Engineer: Which surface does this nanobody cover on its target, the stress-response A/B barrel domain-containing protein from Bacteroidales?

The target sequence is: MYRHIVLFKFRDDIDSLNREKAFLSFKEEIEALPAIIPTIKEIEVGKNKNESEVWDICLNSLFESLEDIKAYGLHPAHQEIAAKLKPLLTSRSCVDYKSWID

The starting binder is: QVQLQESGGGLVQPGGSLRLSCAASGFLVSDYIMNWVRQAPGEGREWVSSILHLTGKKYYADSVKGRFTIARDNVKNTLYLLMDSLKSDDTAVYYCARRNRDSGTSRYLYDSWGQGTQVTVSS

A model of the two together, with the target as the first chain:
């Protein structure tokens, strides 16, 4: 199994109300994807609570293969969601790693 | 108690239309991702459509896109599926299903189901 972990940072000019709206919309739409993209085995979007770090949002997901992660990234439903968040961001970082959790 | 009751199924000719209803009790349809799922004879369950609670965004399986419309009425606490241009391969039992809010795994995607309503498309 492989974990796909993505961190997002909002632009500084996005106020707290609009950050909350964007987070809730992103979370709802991303977490709806397993019905549409059955290769997603687990997916969760959460707010960062570690105040010593700069990141605002974490996407944590689980797939059977790196190929499934790539197909997820290219899927039109995912691309539409990502395109709505992207203008609000200043930074994004991503890791994919082999998980021992089944 | 959470309950879902589908209605509006029946026998229809190819090219015909039906409107399915799902009356919900014990929760507000506006608080959950609501779904239609169908099961043809001898087949597994197939996801058909979803409506998101926060954004109201609608999703459709490729097999029904452009022919089916999901809608909800928050006053009547009812989910709808408007089916147009029906084909024989749309023949199935149609279920209303509530998305599980407490699980991120695909195994427990839905936590409540209706009894289903039969749709038969036959010439």
């Amino acid at each position: 199994m492989y974990r796909h972990i993505v961190l997002f940072k909002f632009r500084d000019d996005i106020d707290s109300l609009n950050r909350e709206k964007a987070f809730l919309s992103f979370k709802e739409e991303i977490e709806a994807l397993p019905a549409i993209i059955p290769t997603i085995k687990e997916i969760e979007v959460g707010k960062n609570k570690n105040e010593s770090e700069v990141w605002d949002i974490c996407l944590n997901s689980l797939f059977e293969s790196l190929e499934d992660i790539k197909a997820y990234g290219l899927h039109p439903a995912h691309q539409e969601i990502a395109a709505k968040l992207k203008p609000l961001l200043t930074s994004r970082s991503c890791v994919d790693y082999k998980s021992w959790i089944d | 108690q959470v309950q879902l009751q589908e209605s509006g199924g029946g026998l229809v000719q190819p090219g015909g239309s039906l409107r399915l209803s799902c009356a919900a009790s014990g929760f507000l349809v506006s608080d959950y991702i609501m779904n239609w799922v169908r099961q043809a004879p001898g087949e597994g369950r197939e996801w058909v459509s979803s409506i998101l609670h926060l954004t109201g965004k609608k999703y459709y399986a490729d097999s029904v896109k452009g022919r089916f419309t999901i809608a909800r009425d928050n006053v009547k606490n009812t989910l709808y599926l408007l089916m147009d241009s029906l084909k024989s391969d749309d023949t199935a039992v149609y279920y209303c299903a509530r998305r599980n809010r407490d699980s991120g795994t695909s195994r427990y995607l839905y936590d409540s189901w209706g009894q289903g309503t039969q749709v038969t498309v036959s010439s």

Analyst: It covers a helical face and a neighbouring strand. Binder CDR2 lies over target Leu24 to Ala32, framework Trp47 rests on target Ala35 and Ile36, and CDR3 follows the target strand from Lys41 to Ile43. Numbering is sequential along each chain, not an antibody scheme. All structures and effects on binding here are computed, not measured.

Engineer: What does Ser106Ala in CDR3 do?

Analyst: It is predicted to be helpful and gives us the working design. Alanine keeps serine's backbone hydrogen bond to target Lys41 and also packs against that residue. A methyl group may suit the hydrocarbon part of the lysine better than a hydroxyl does.

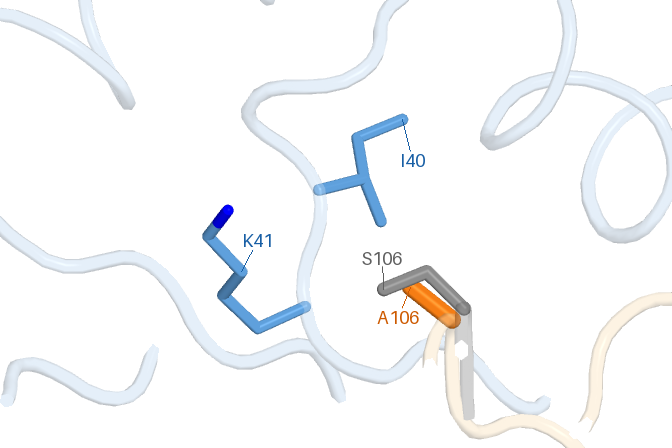
Ser106Ala, with the old side chain in gray, the new one in orange, and target Ile40 and Lys41 in blue. These views use one predicted model apiece and draw its polar contacts as dashes; the discussion ignores those that don't recur across predictions.

Engineer: And His53Gly in CDR2?

Analyst: Predicted affinity rises sharply, and the swap is kept. The backbone hydrogen bond to target Glu28 survives, while histidine's side-chain bond to it disappears, as does packing between binder Leu54 and that glutamate. Lost contacts don't explain a gain, but a smaller residue may let the loop settle with less strain.

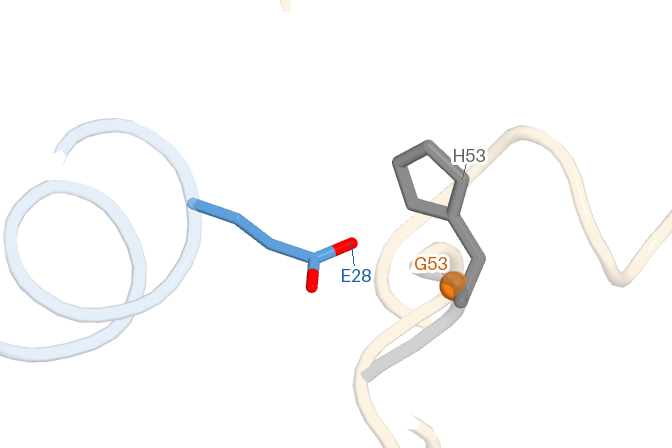
His53Gly beside target Glu28.

Engineer: How does Ile33Phe in CDR1 fare?

Analyst: It is predicted to be very damaging. Isoleucine rests against target Glu28 and Ala32, whereas with phenylalanine the binder cannot be placed reliably. The ring may be too large for the space against the helix, and isoleucine stays.

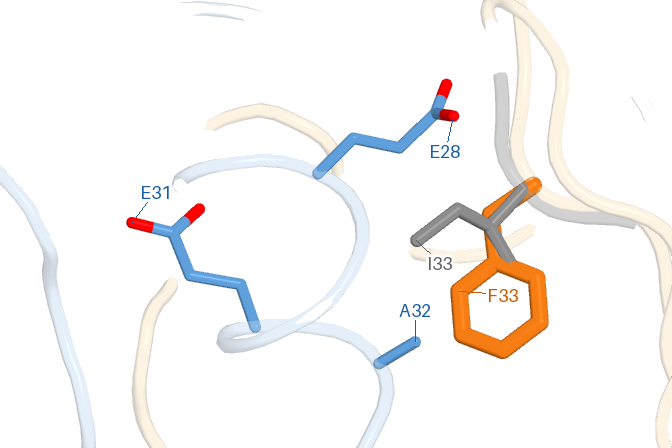
Ile33Phe with target Glu28, Glu31 and Ala32.

Engineer: What about Ile33Thr + Arg101Lys + Asp102Lys?

Analyst: The set is predicted to be tolerated, without a gain, so it is not adopted. Threonine only grazes target Glu28 and gives up the packing on Ala32. The two CDR3 positions make no lasting contact with the target before or after.

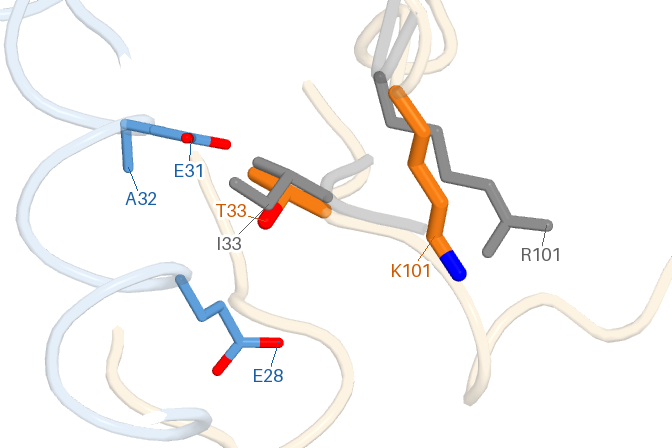
Ile33Thr + Arg101Lys with target Glu28, Glu31 and Ala32.

Engineer: What happens with Leu54Gly in CDR2?

Analyst: Predicted affinity falls steeply, so leucine remains. Glycine keeps the backbone bond to target Glu28 but loses the packing on target Leu24. Next door, binder Thr55 loses its contact with target Ser25 and its side-chain bond to Glu28, suggesting that a substantial side chain at 54 helps seat this part of the loop.

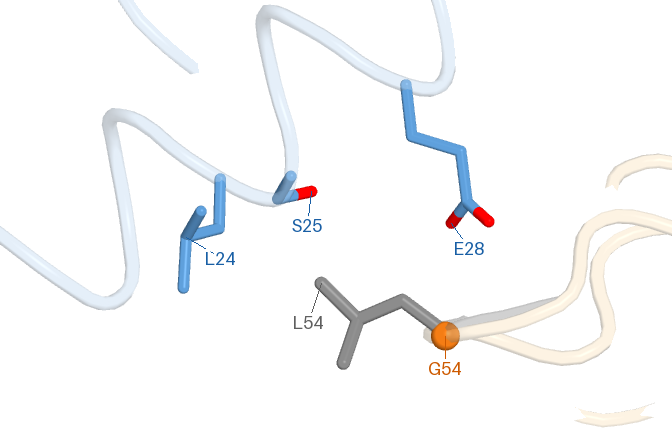
Leu54Gly with target Leu24, Ser25 and Glu28.

Engineer: How about Ile33Lys + Leu52Glu + Lys57Asp?

Analyst: These swaps are predicted to destabilize the complex severely and are dropped. In the working design, binder Ile33 and Leu52 cover target Glu28 and Ala32, and binder Lys57 forms a salt bridge with target Glu80. The variant has no dependable bound arrangement. New acids near target glutamates could be repelled, but no single swap can be blamed.

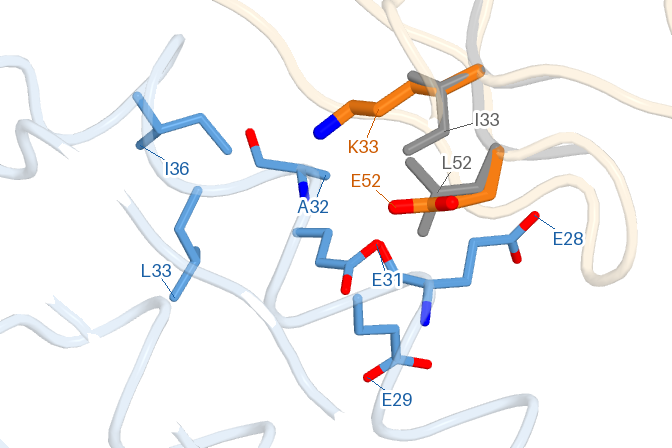
Leu52Glu + Ile33Lys laid onto the earlier design's pose, with target Glu28, Glu29, Glu31 and Ala32.

Engineer: What does Ala106Phe do?

Analyst: It is predicted to be very harmful, and alanine stays. Phenylalanine lies against target Glu42 and Ile43, abandoning both the backbone bond and the packing with Lys41. Binder Leu109 also comes off target Ala35. The ring seems to find its new contacts at the cost of shifting CDR3.

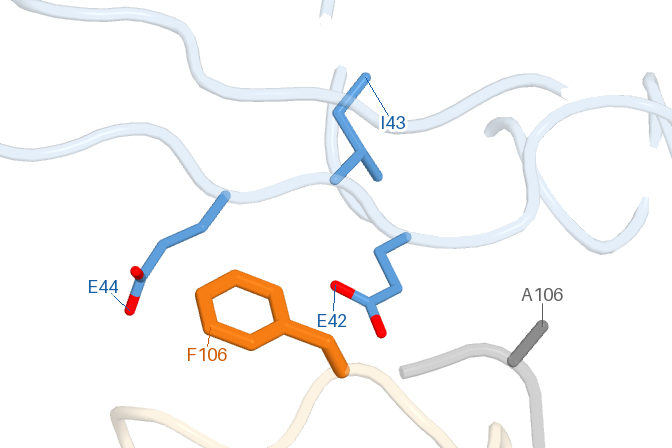
Ala106Phe, with the old binder laid onto the new pose, beside target Glu42, Ile43 and Glu44.

Engineer: And Ile33Thr + Leu54Asp + Leu109Ala, one swap in each CDR?

Analyst: Predicted affinity falls a long way, and the design is set aside. The original side chains cover target Glu28 and Ala32, Leu24, and Pro34 and Ala35, respectively. Where their replacements sit is uncertain. Removing so much nonpolar contact at once is a plausible cause, though the individual costs cannot be separated.

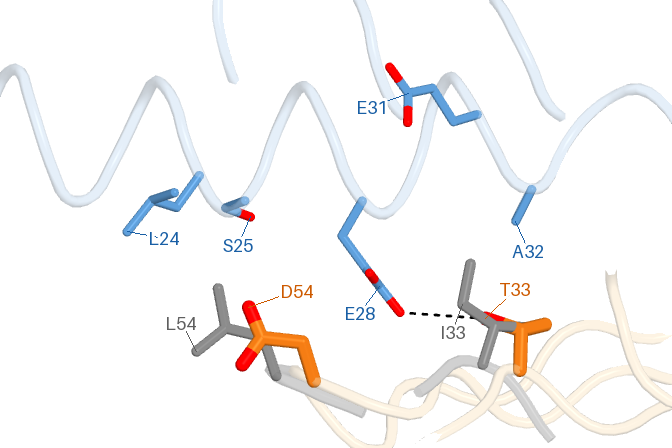
Leu54Asp + Ile33Thr with target Leu24, Ser25, Glu28 and Ala32.

Engineer: What comes of Thr105Ser in CDR3?

Analyst: It is predicted to be advantageous and joins the working design. Threonine packs against target Glu42, while serine, a methyl group smaller, only brushes Lys41 and Glu42. The contacts do not account for the improvement.

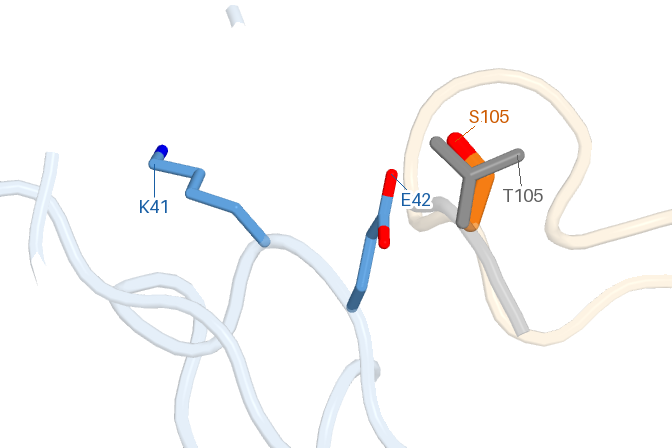
Thr105Ser with target Lys41 and Glu42.

Engineer: And Leu28Ser in the binder's CDR1?

Analyst: That swap is predicted to be harmless, but it brings no benefit and is left out. Neither side chain has a steady contact with the target, which probably explains why the change in polarity matters so little.

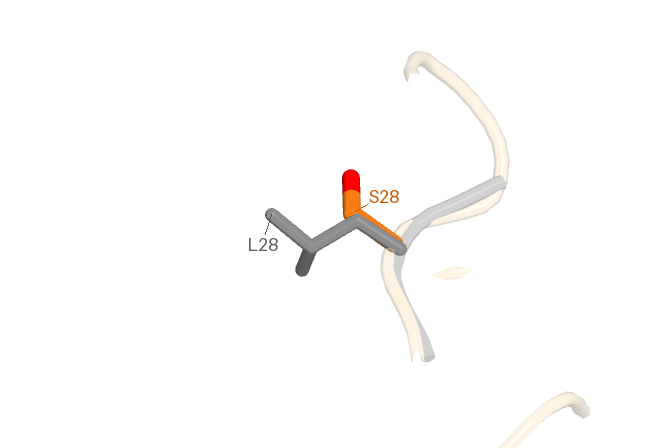
Binder swap Leu28Ser, with no target residue close enough to be drawn.

Engineer: How does Gly53Ala + Lys58Ile + Gly104Ile compare?

Analyst: Together they are predicted to stabilize the complex, and all three carry forward. Binder Ala53 keeps the backbone bond to target Glu28, and position 58 has no steady contact either way. Binder Ile104 retains the backbone bond to target Ile43 and adds packing on the flanking Glu42 and Glu44. Covering their hydrocarbon stems may help, but this design does not isolate that effect.

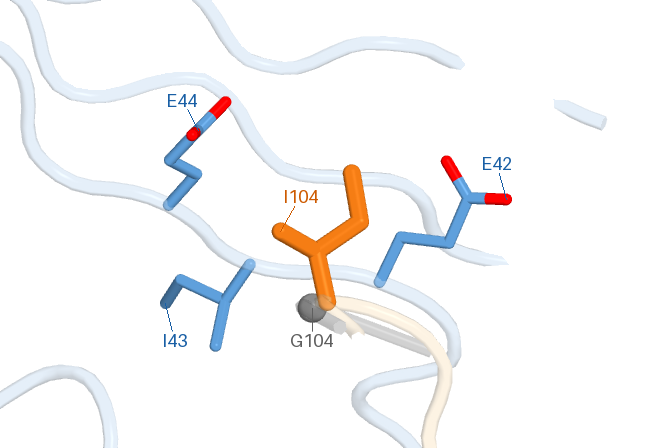
Gly104Ile with target Glu42, Ile43 and Glu44.

Engineer: What about Ile104Lys?

Analyst: Predicted affinity is about level, so isoleucine stays. Lysine preserves the same packing and backbone bond and adds a salt bridge to target Glu42. It also comes near the positive charge of target Arg3, so attraction and repulsion may cancel.

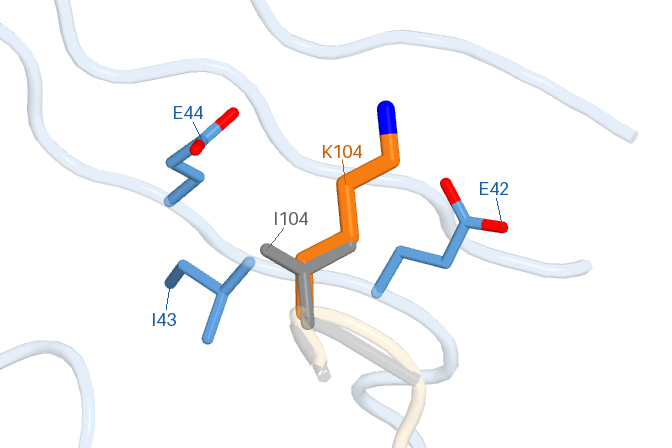
Ile104Lys with target Glu42, Ile43 and Glu44.

Engineer: Back in CDR2, what does Leu54Ile do?

Analyst: It is predicted to be tolerated, with no advantage, and the working design is unchanged. Isoleucine trades packing on target Leu24 for packing on Glu28 and keeps the backbone bond. Touching Leu24 itself thus appears optional when a hydrophobic side chain still lies on the helix.

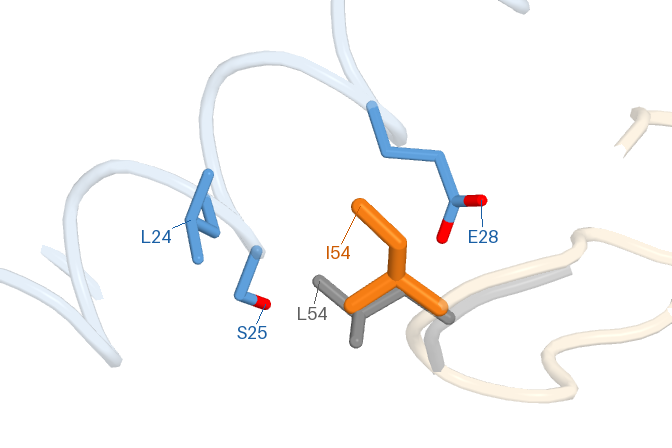
Leu54Ile with target Leu24, Ser25 and Glu28.

Engineer: And Arg99Trp in CDR3?

Analyst: Predicted affinity hardly moves, and arginine is retained. It donates a hydrogen bond to the backbone of target Glu31, whereas tryptophan rests on target Ala32 and Ala35. The nonpolar contact seems to be worth roughly as much as the polar one it replaces.

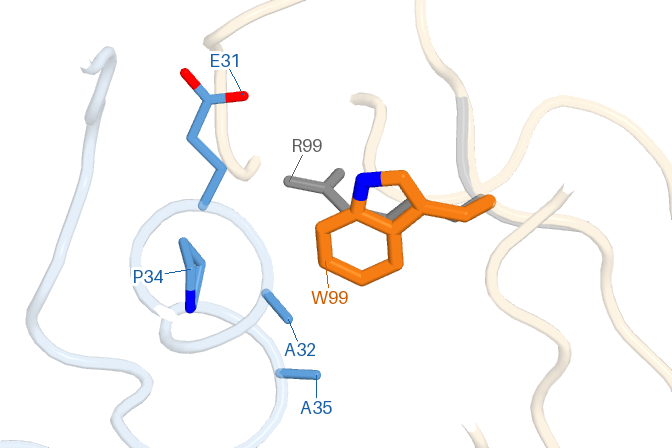
Arg99Trp with target Glu31, Ala32, Pro34 and Ala35.

Engineer: What is the result of Ile33Thr + Thr55Arg + Ser105Gly?

Analyst: The combination is predicted to be highly damaging and is discarded. Binder Thr55 packs against target Ser25 and Glu29 and hydrogen-bonds to Glu28; arginine holds none of these. Binder Thr33 and Gly105 only skim the target, and binder Ala106 loses its packing on target Lys41. Binder Leu54 gains contact with target Ser25, and binder Lys57 a salt bridge to target Glu29, evidently without compensating. Losing Thr55 is the likeliest cause, though it is not changed alone.

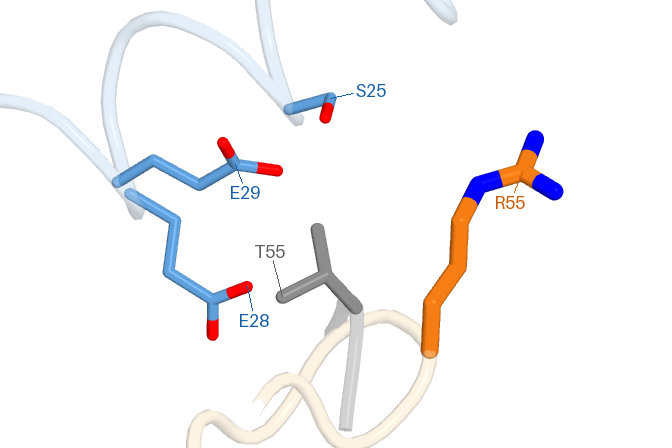
Thr55Arg with target Ser25, Glu28 and Glu29.

Engineer: How does Ile104Met fare?

Analyst: It is predicted to be harmless but no better, so it is not taken up. Methionine keeps the backbone bond and the contacts with target Glu42 and Glu44, and extends its packing to target Ile43 and Asn60. Ordering a more flexible side chain may offset the extra reach.

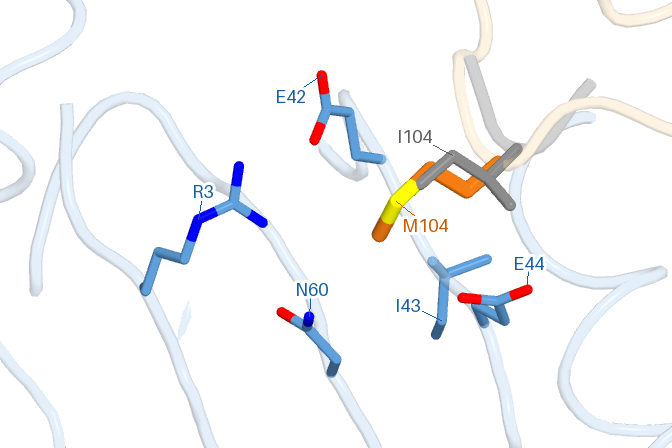
Ile104Met with target Arg3, Glu42, Ile43, Glu44 and Asn60.

Engineer: What about Tyr59Phe + Ser105Met + Ala106Tyr?

Analyst: Predicted affinity holds steady, and the working design stays as it is. Binder Phe59 keeps target Ile36 and adds Ala77, while binder Met105 packs against target Glu42. Binder Tyr106 touches target Pro34, Pro38 and Lys41 and preserves the backbone bond to Lys41 that phenylalanine loses. In this company, at least, a ring fits at 106, so that bond may matter more than size.

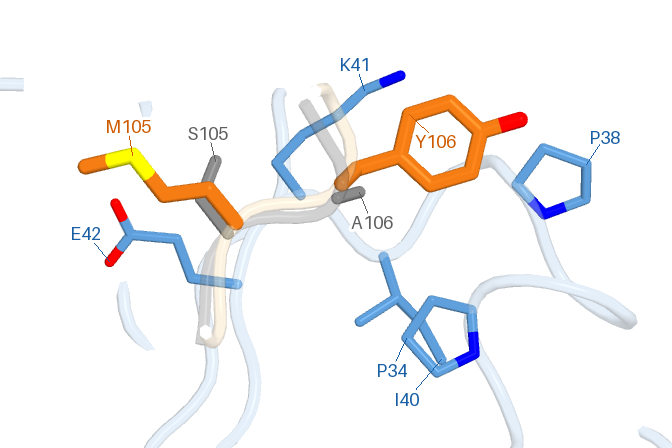
Ala106Tyr + Ser105Met with target Pro34, Pro38, Lys41 and Glu42.

Engineer: And Leu52Pro + Ala53Thr + Ala106Leu?

Analyst: This set is predicted to destabilize the complex greatly and is rejected. Beforehand, binder Leu52 covers target Glu28, Glu29 and Ala32, and the two alanines make backbone bonds to target Glu28 and Lys41. Afterwards, no trustworthy placement emerges. Proline could distort CDR2, but either of the other swaps could contribute.

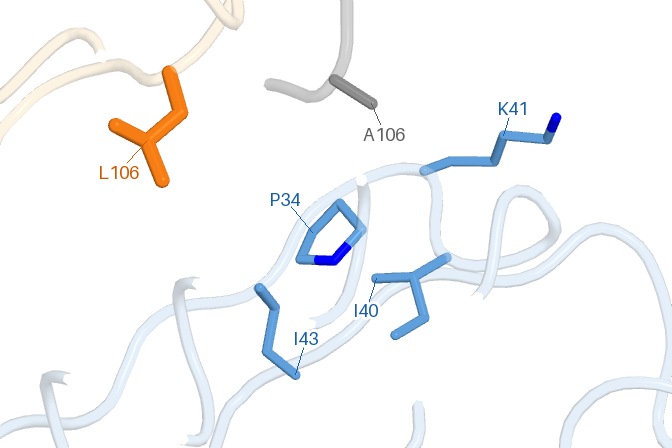
Ala106Leu laid onto the earlier design's pose, with target Pro34, Ile40, Lys41 and Ile43.

Engineer: What does Leu54Tyr do?

Analyst: It is predicted to be tolerated, without improvement, so leucine stays. Tyrosine keeps the contact with target Leu24 and the backbone bond to Glu28, and also reaches Ser25. As with isoleucine, having a side chain that packs seems to count for more than its exact shape.

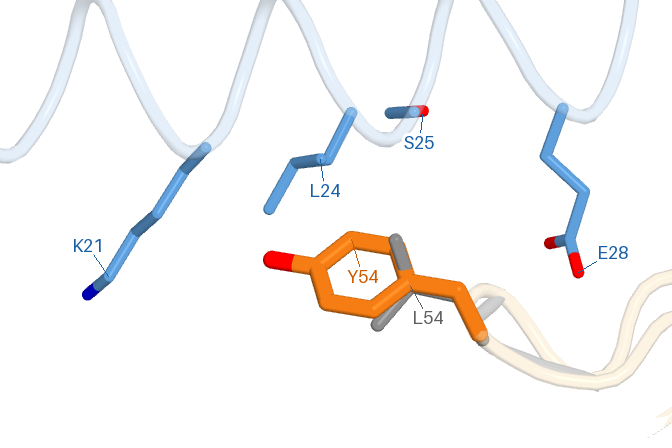
Leu54Tyr with target Lys21, Leu24, Ser25 and Glu28.

Engineer: Which design ranks highest overall?

Analyst: The one carrying His53Ala + Lys58Ile + Gly104Ile + Thr105Ser + Ser106Ala. Its predicted affinity is far above that of the start, and its interface is modelled with confidence.

Its sequence is: QVQLQESGGGLVQPGGSLRLSCAASGFLVSDYIMNWVRQAPGEGREWVSSILALTGKIYYADSVKGRFTIARDNVKNTLYLLMDSLKSDDTAVYYCARRNRDSISARYLYDSWGQGTQVTVSS

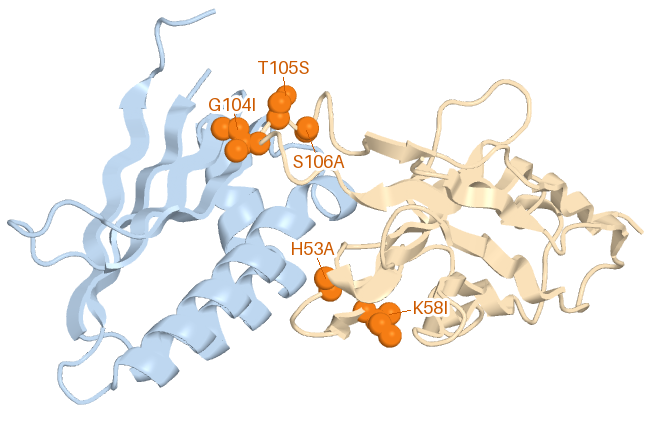
The whole final complex, with the target in pale blue, the binder in pale orange and side chains that differ from the start as orange spheres.

Engineer: So what does this target want from a binder?

Analyst: On the helix, the predictions favor a CDR2 that hydrogen-bonds to target Glu28 through the backbone of positions 53 to 55. That goes with leucine at 52, glycine or alanine at 53, a sizeable hydrophobic or aromatic residue at 54, and threonine at 55. Binder Trp47, Tyr59 and Leu109 cover the nonpolar target patch from Pro34 to Ile36, and binder Lys57 pairs with target Glu80, although none of these is varied alone.

Along the strand, they favor backbone bonds from binder 104 and 106 to target Ile43 and Lys41. Isoleucine, methionine and lysine serve about equally at 104, serine is preferred to threonine at 105, and alanine to serine at 106.

They disfavor phenylalanine at binder 33, glycine at 54, and a swap at 106 that breaks the backbone pairing. Combined swaps also caution, less firmly, against acids or proline at the CDR2 contacts and arginine at 55. Extra contacts alone do not reliably raise predicted affinity; keeping both loops seated appears to matter more.